# Fitting a nanobody to the helices of FliS

A phenylalanine beside a glycine, on a helix of the flagellar protein FliS, marks the site where this nanobody is modelled to sit. All structures and binding outcomes here come from computation, and none is measured.

Target sequence: MSQLGIYRKQSLSGGWTRIEMLVQIYDRAIASLDICCDALANGDNSLFSRHLIISQKAIVALHAGLKPEEDEVAYNVARLLHFVVVSIGEGRFADASRILKQLRSGFAAIIEEANQLEREGKIPAMASHDSYQSTA

Starting nanobody: QVQLVESGGGLVQPGGSLRLSCAASGSILIFSSVGWYRQAPGEQRESVASMKLDGDANYADSVKGRFTISRDNAKNTVALQMNSLKPEDTAVYYCHASVNFRGIKAEYWGQGTQVTVSS

The two are predicted to dock like this:
Amino acid sequence: MSQLGIYRKQSLSGGWTRIEMLVQIYDRAIASLDICCDALANGDNSLFSRHLIISQKAIVALHAGLKPEEDEVAYNVARLLHFVVVSIGEGRFADASRILKQLRSGFAAIIEEANQLEREGKIPAMASHDSYQSTA
Amino acid sequence: QVQLVESGGGLVQPGGSLRLSCAASGSILIFSSVGWYRQAPGEQRESVASMKLDGDANYADSVKGRFTISRDNAKNTVALQMNSLKPEDTAVYYCHASVNFRGIKAEYWGQGTQVTVSS
Repeated sequence: MSQLGIYRKQSLSGGWTRIEMLVQIYDRAIASLDICCDALANGDNSLFSRHLIISQKAIVALHAGLKPEEDEVAYNVARLLHFVVVSIGEGRFADASRILKQLRSGFAAIIEEANQLEREGKIPAMASHDSYQSTA
Repeated sequence: QVQLVESGGGLVQPGGSLRLSCAASGSILIFSSVGWYRQAPGEQRESVASMKLDGDANYADSVKGRFTISRDNAKNTVALQMNSLKPEDTAVYYCHASVNFRGIKAEYWGQGTQVTVSS
């Protein structure tokens, strides 16, 4: 790891940046949905129920952190998260996971840009205090 | 980092057709705009077609009725169907995407693909 790379991680040492936190919440939802699929295949109802709740809580947190009135992307993400919730309720866990993975990949792809803007003070908080604080 | 990779360019006779494709390394669902630009030798890069997140498409006057932009969110691709090609359409075509999300404002460009319309 380069000296600059080490410095950047330390500069974000309050944990991770706002965009990195967002991606972590997507990862949590996806991981728990995948566990739900495995638990169903194995007949492990306790594991299924626990991870269903974990995934739904993570998705609620992702949705609560959006302000759809502020930009068209936030509106579209909120609409897709609603579709994810509907898909889970209909037992379509693979569809739900696929959509979350798509969103996750989009946000992950812009992490370096977002981190640079946050480091330079050029972005305001990314929904930011509301999203970050509401995911607890 | 977002990467955009164009394909489908080549040599075609006047009146012919080509389909350009742009593959994104991440989901295109988070782009506020996707589109195609072109640059002929000695010219400034110009917008050819663009599509907003809601599906609203815009075209340069010189290509209206001949070119169609489309997107496939499942495959993370943007396409440009080019019909009735003219020598004046000869250029390097670039895929373009923009993000405008909660203070993040960035633009991404592909490397370009050559389209040559010549008899």

Numbering is sequential along each chain, with no antibody scheme. Every mutation is in the binder. Each variant is built on the best design so far, the baseline, and replaces it only if predicted to bind better.

## The loops over the helical face

What is the binding outcome of F to V at position 101 with A to K at position 106? In CDR3, F101 rests against the target's L66, V73, A74 and F107, while A106 grazes target E113.

Prediction: Greatly impaired binding. The variant has no reliable placement. Valine is probably too small to replace the ring, though either mutation could contribute.

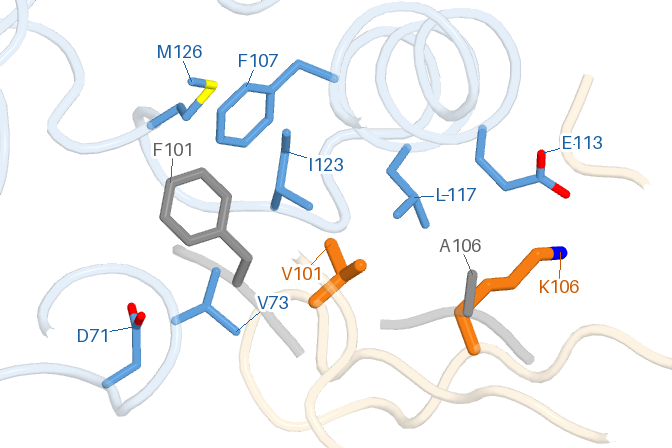
F to V at 101 and A to K at 106, overlaid on the earlier pose near target V73, F107 and E113, with old side chains gray, new ones orange and target residues blue. Dashes in these pictures mark polar contacts in a single prediction; only those that persist from model to model count as bonds in the text.

Does a variant with I to N at position 30 and V to F at position 99 bind worse than the baseline? I30, in CDR1, lies on the target's G106 and F107, and V99, in CDR3, on target I110.

Prediction: Yes, far worse. Its pose is uncertain. A polar amide on a nonpolar surface, a ring crowding a small space, or both may be responsible.

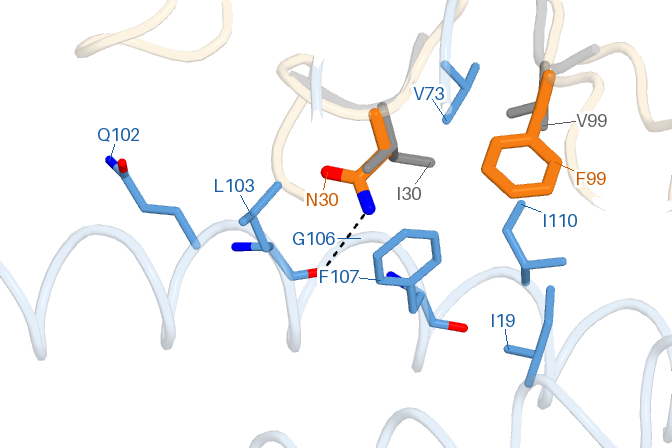
I to N at 30 and V to F at 99, with target G106, F107 and I110.

What effect does G to H at position 26 have on binding? This CDR1 glycine only brushes the target's S105 and A109.

Prediction: Neutral, with binding about the same. Histidine settles on target A109 and nearby CDR1 residues gain contacts, but the binder's V2 and S27 each lose a hydrogen bond. These changes may cancel, and glycine stays.

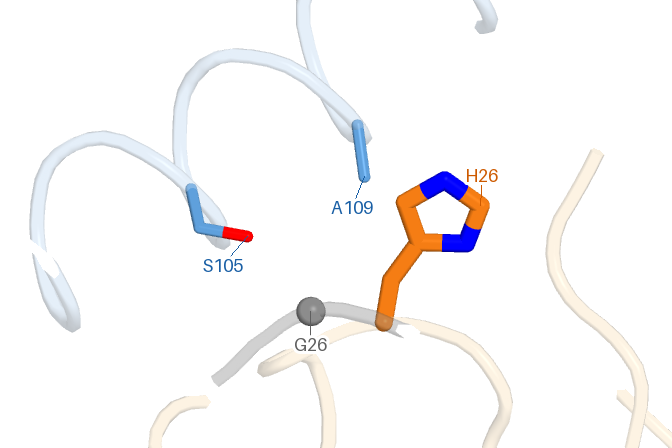
G to H at 26, with target S105 and A109.

Does A to K at position 106 alone make the binder less effective? The alanine scarcely reaches the target's E113.

Prediction: Yes, less effective. Lysine lies against target E113 and L117 without forming a salt bridge, and the binder's I104 loses its contact with that leucine. Lysine may be displacing a better nonpolar partner. The milder loss suggests that valine at 101 added to the damage in the first variant.

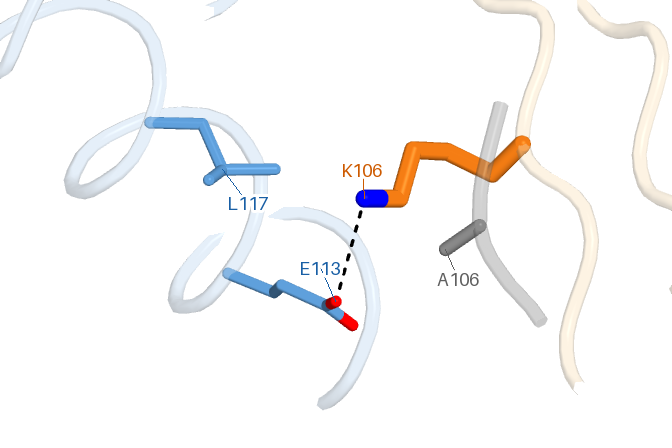
A to K at 106, with target E113 and L117.

Is binding gained or reduced with I to P at position 30 and F to I at position 101? Both original residues touch the target's F107, with I30 also covering target G106, and F101 target L66, V73 and A74.

Prediction: Reduced. No dependable pose emerges. Proline may distort CDR1, and isoleucine may fill the ring's space poorly.

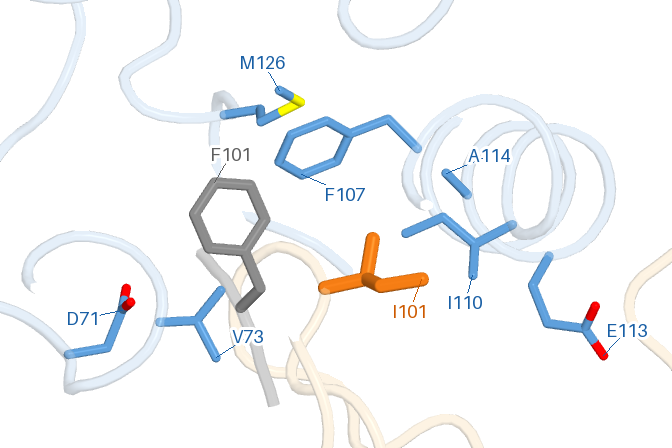
F to I at 101, overlaid on the earlier pose near target V73, F107 and I110.

How does binding fare with L to A at position 53 and I to Q at position 104? L53, in CDR2, meets the target's E72, V73 and N76, while I104, in CDR3, meets target I110, A114 and L117.

Prediction: Binding is impaired. The binder cannot be placed with confidence. Both mutations remove nonpolar surface, which plausibly loosens both sides of the interface.

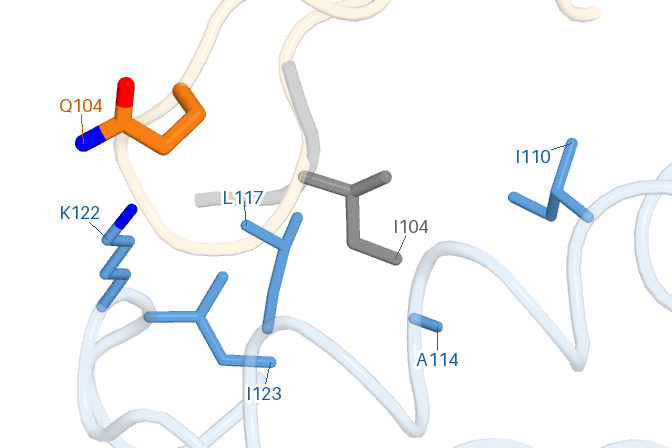
I to Q at 104, overlaid on the earlier pose near target I110, A114 and L117.

Is a variant with S to A at position 32 and R to W at position 102 a poorer binder than the baseline? S32, in CDR1, skims the target's V73, and the backbone of R102, in CDR3, hydrogen-bonds to target D71.

Prediction: Yes, it is poorer. The pose is unresolved, and the original contacts do not explain the loss.

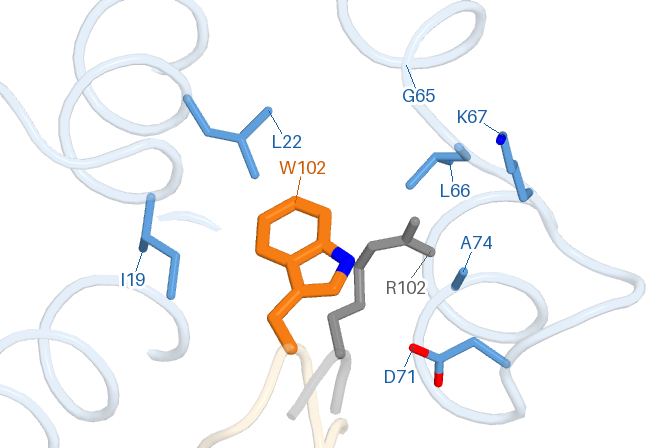
R to W at 102, with target L22, L66 and D71.

## The nonpolar centre and its charged borders

How do F to L at position 31 and V to I at position 99 affect binding? F31, in CDR1, has no lasting target contact, and V99 touches the target's I110.

Prediction: Favourably, as binding improves. The pose shifts, with L31 reaching target G106, F107 and I110, and I99 still on target I110. The binder's I30 gains target Q102 and L103, while its V2 leaves target A109. Leucine may fit the shallow surface over the glycine better than a rigid ring, but neither mutation is tested alone. Both enter the baseline.

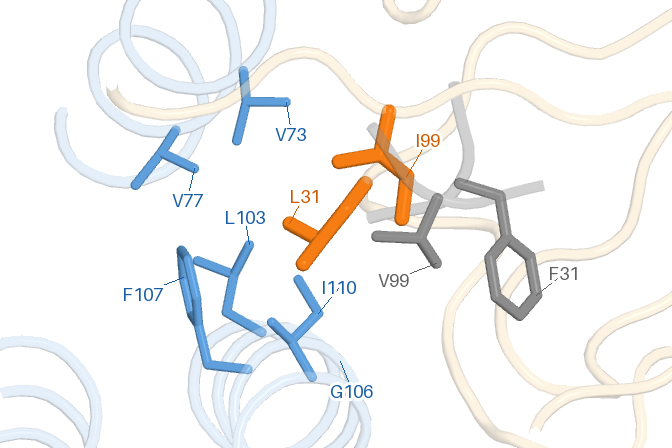
F to L at 31 and V to I at 99, with target G106, F107 and I110.

Do S to K at position 98 and R to D at position 102 make the binder less effective? In CDR3, S98 has no steady target partner, while R102 hydrogen-bonds to the backbone of the target's G65 and, through its own backbone, to target D71.

Prediction: No, more effective. D102 forms a salt bridge with target R18 and hydrogen-bonds to target S2, Q3 and L4, while K98 makes no stable contact. A negative charge probably suits the neighbourhood of that arginine better than a positive one. Both mutations are kept.

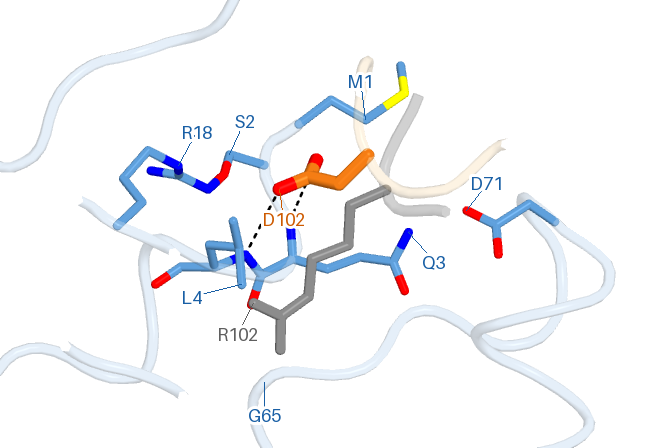
R to D at 102, with target S2, Q3, L4 and R18.

Is binding gained or reduced with K to R at position 52? This CDR2 lysine makes only glancing contact with the target's E72.

Prediction: Neither, it is essentially unchanged. Arginine forms a salt bridge with target E72, but the cost of shedding water may offset the attraction. Lysine stays.

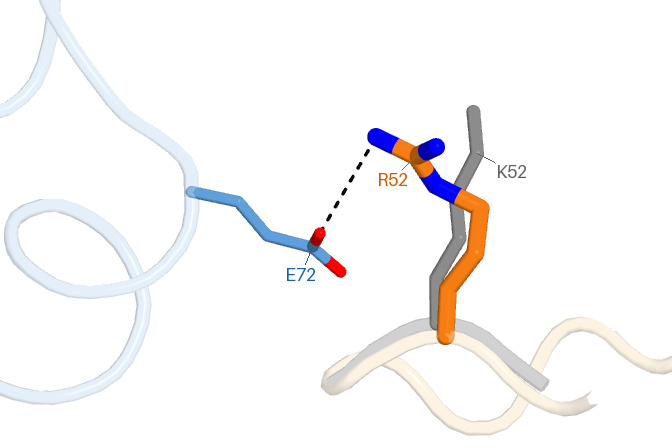
K to R at 52, with target E72.

What is the binding outcome of L to F at position 31 with D to R at position 102? L31 covers the target's G106 and F107, and D102 engages target R18, S2, Q3 and L4.

Prediction: Severely impaired binding. The pose moves, F31 merely grazes target V73, and R102 sits close to the like charge of target R18. Lost packing and repulsion probably combine.

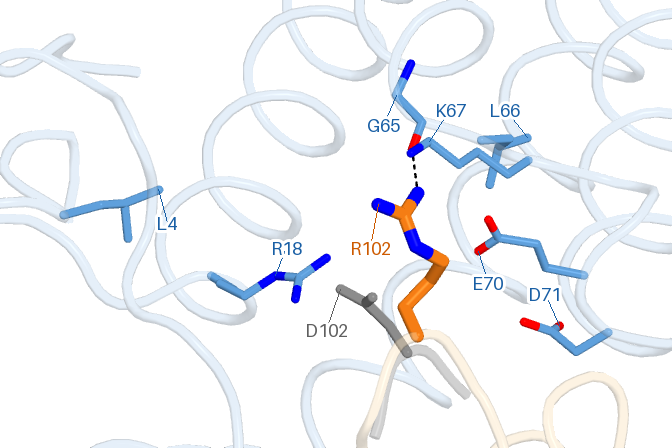
D to R at 102, with target R18 and D71.

Does a variant with L to V at position 31 and F to I at position 101 bind worse than the baseline? L31 rests on the target's G106 and F107, and F101 on target V73 and F107.

Prediction: Yes, much worse. The smaller residues keep those partners, but the pose shifts and the binder's L53 loses contacts with target E72, V73 and N76. Shorter side chains may reach the centre only by pulling CDR2 out of place.

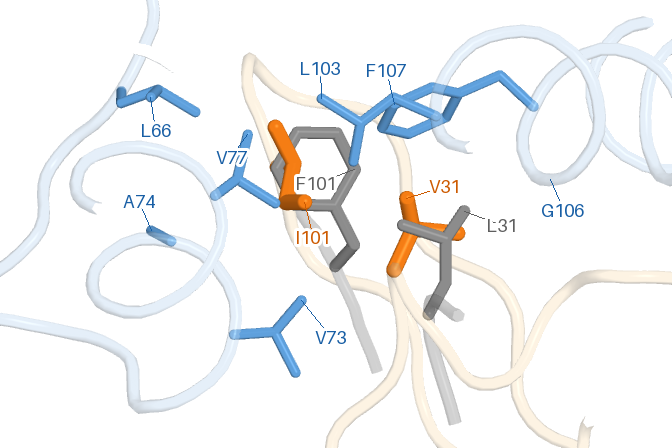
L to V at 31 and F to I at 101, with target V73, G106 and F107.

## The CDR2 edge

What does L to Y at position 53 do to binding? The leucine lies across the target's E72, V73 and N76, with a backbone hydrogen bond to that glutamate.

Prediction: The effect is unfavourable, and binding suffers. Tyrosine keeps these partners and hydrogen-bonds to the target backbone, while the binder's K52 gains a salt bridge to target E72. The contacts do not account for the loss.

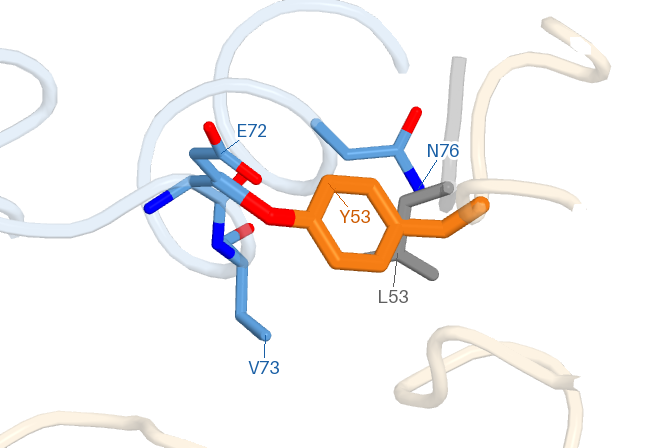
L to Y at 53, with target E72, V73 and N76.

Do K to H at position 52 and L to T at position 53 leave the binder less effective? K52 just reaches the target's E72, while L53 covers target E72, V73 and N76.

Prediction: Yes, less effective. Both new side chains hydrogen-bond to target E72, but position 53 no longer packs against target V73. Polar bonds may be a poor substitute for leucine's fit, although histidine could share the blame.

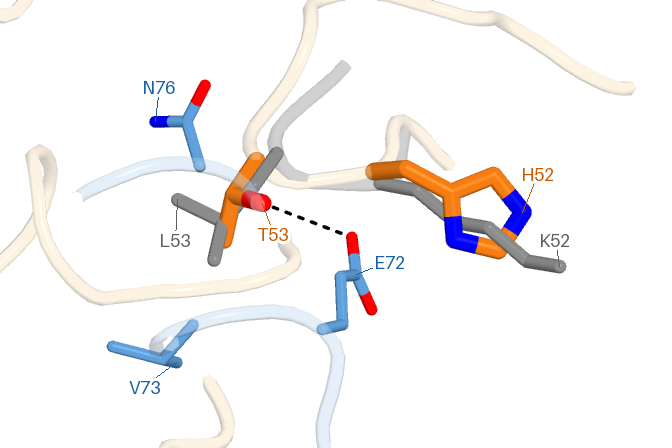
K to H at 52 and L to T at 53, with target E72, V73 and N76.

## Along CDR3

Is binding gained or reduced with F to W at position 101? The phenylalanine sits against the target's V73 and F107.

Prediction: Neither, it stays about level. Tryptophan keeps both and adds target L22 and I110, while the binder's I99 loses the latter. The larger ring seems to trade one contact for another, and phenylalanine stays.

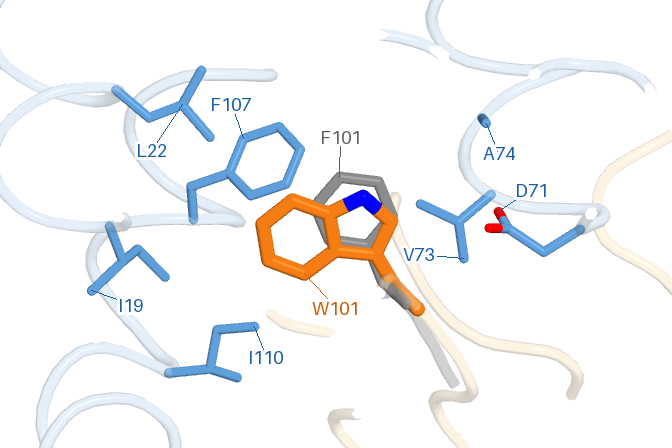
F to W at 101, with target L22, V73, F107 and I110.

How does binding fare with D to R at position 102 and A to G at position 106? D102 pairs with the target's R18 and touches its N-terminus, while A106 has no steady contact.

Prediction: Binding is impaired. The pose shifts, R102 lies near target R18, and G106 finds no partner. Repulsion is a likely cause, though glycine may also loosen the loop.

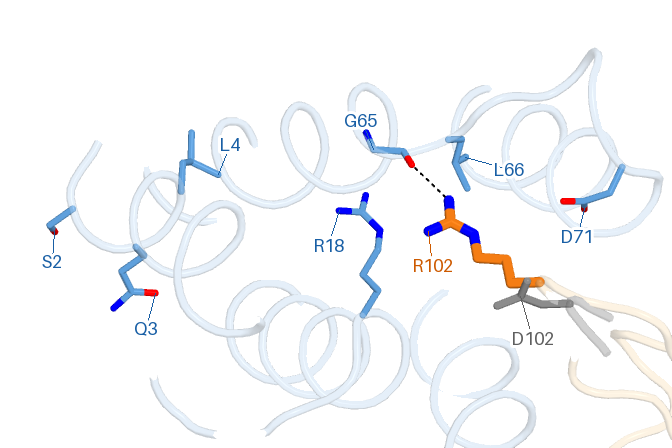
D to R at 102, with target R18, G65 and D71.

Is a variant with only D to L at position 102 worse than the baseline? The aspartate holds the salt bridge to the target's R18 and hydrogen bonds to target S2, Q3 and L4.

Prediction: Yes, it is worse. Leucine only brushes target R18, I19, D71 and I123. This single mutation suggests that aspartate's polar interactions matter in their own right.

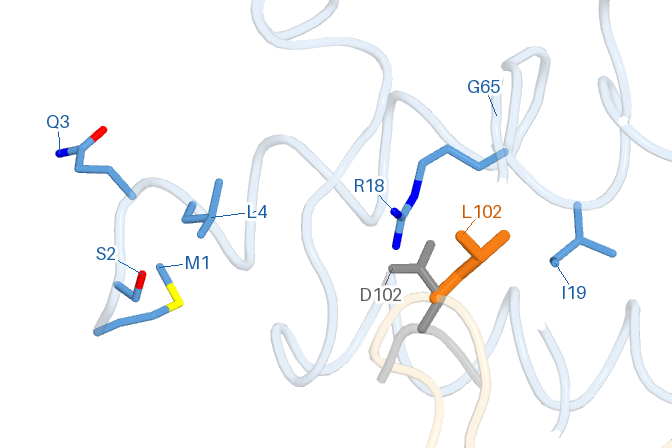
D to L at 102, with target S2, Q3, L4 and R18.

What effect does A to L at position 106 have on binding? In this baseline, the alanine makes no consistent contact with the target.

Prediction: Favourable, with improved binding. Leucine lies against the target's I110 and E113, probably extending the nonpolar interface without the charge that lysine brings. The mutation is kept.

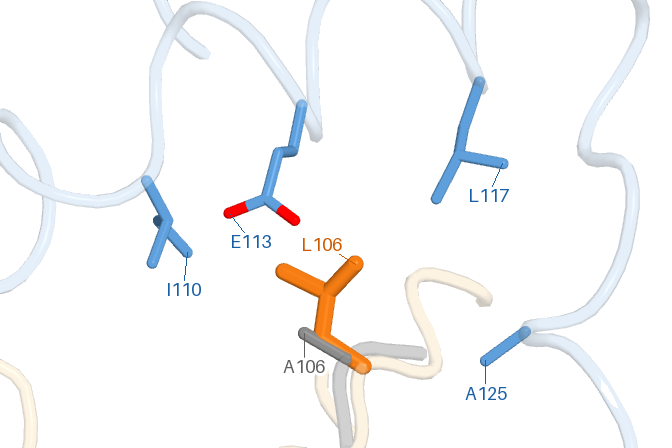
A to L at 106, with the old binder overlaid on the new pose near target I110, E113 and L117.

## The whole interface

The best design overall carries L31, K98, I99, D102 and L106. It is predicted to bind far better than the starting nanobody, with a confidently modelled interface.

Final nanobody: QVQLVESGGGLVQPGGSLRLSCAASGSILILSSVGWYRQAPGEQRESVASMKLDGDANYADSVKGRFTISRDNAKNTVALQMNSLKPEDTAVYYCHAKINFDGIKLEYWGQGTQVTVSS

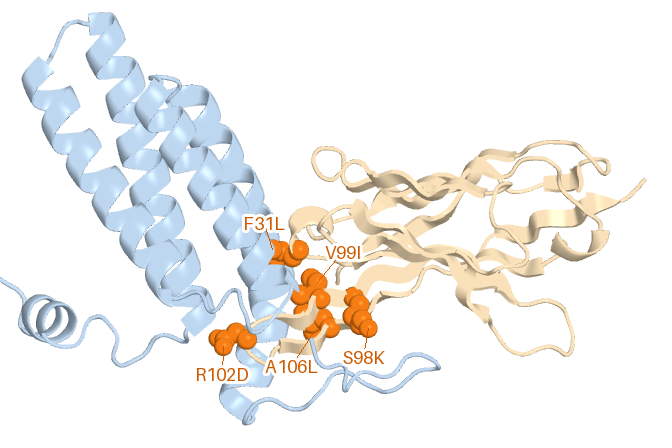
The final complex, with the target pale blue, the binder pale orange and side chains that differ from the start as orange spheres.

The predictions favor a binder that covers the nonpolar surface around the target's F107. That means leucine at 31, isoleucine retained at 30 and an aromatic ring at 101, where phenylalanine and tryptophan do about equally well. Aliphatic side chains at 99, 104 and 106 suit the helix bearing target I110, and leucine at 53 suits the edge around target V73. At 102 they favor aspartate, whose salt bridge to target R18 persists in the final model although its N-terminal contacts do not. The value of K98 is unresolved.

They disfavor leucine at 102, lysine at 106 and tyrosine at 53. Paired mutations also argue, less directly, against arginine at 102 and smaller branched residues at 31 and 101. Extra polar bonds around target E72 bring no predicted gain.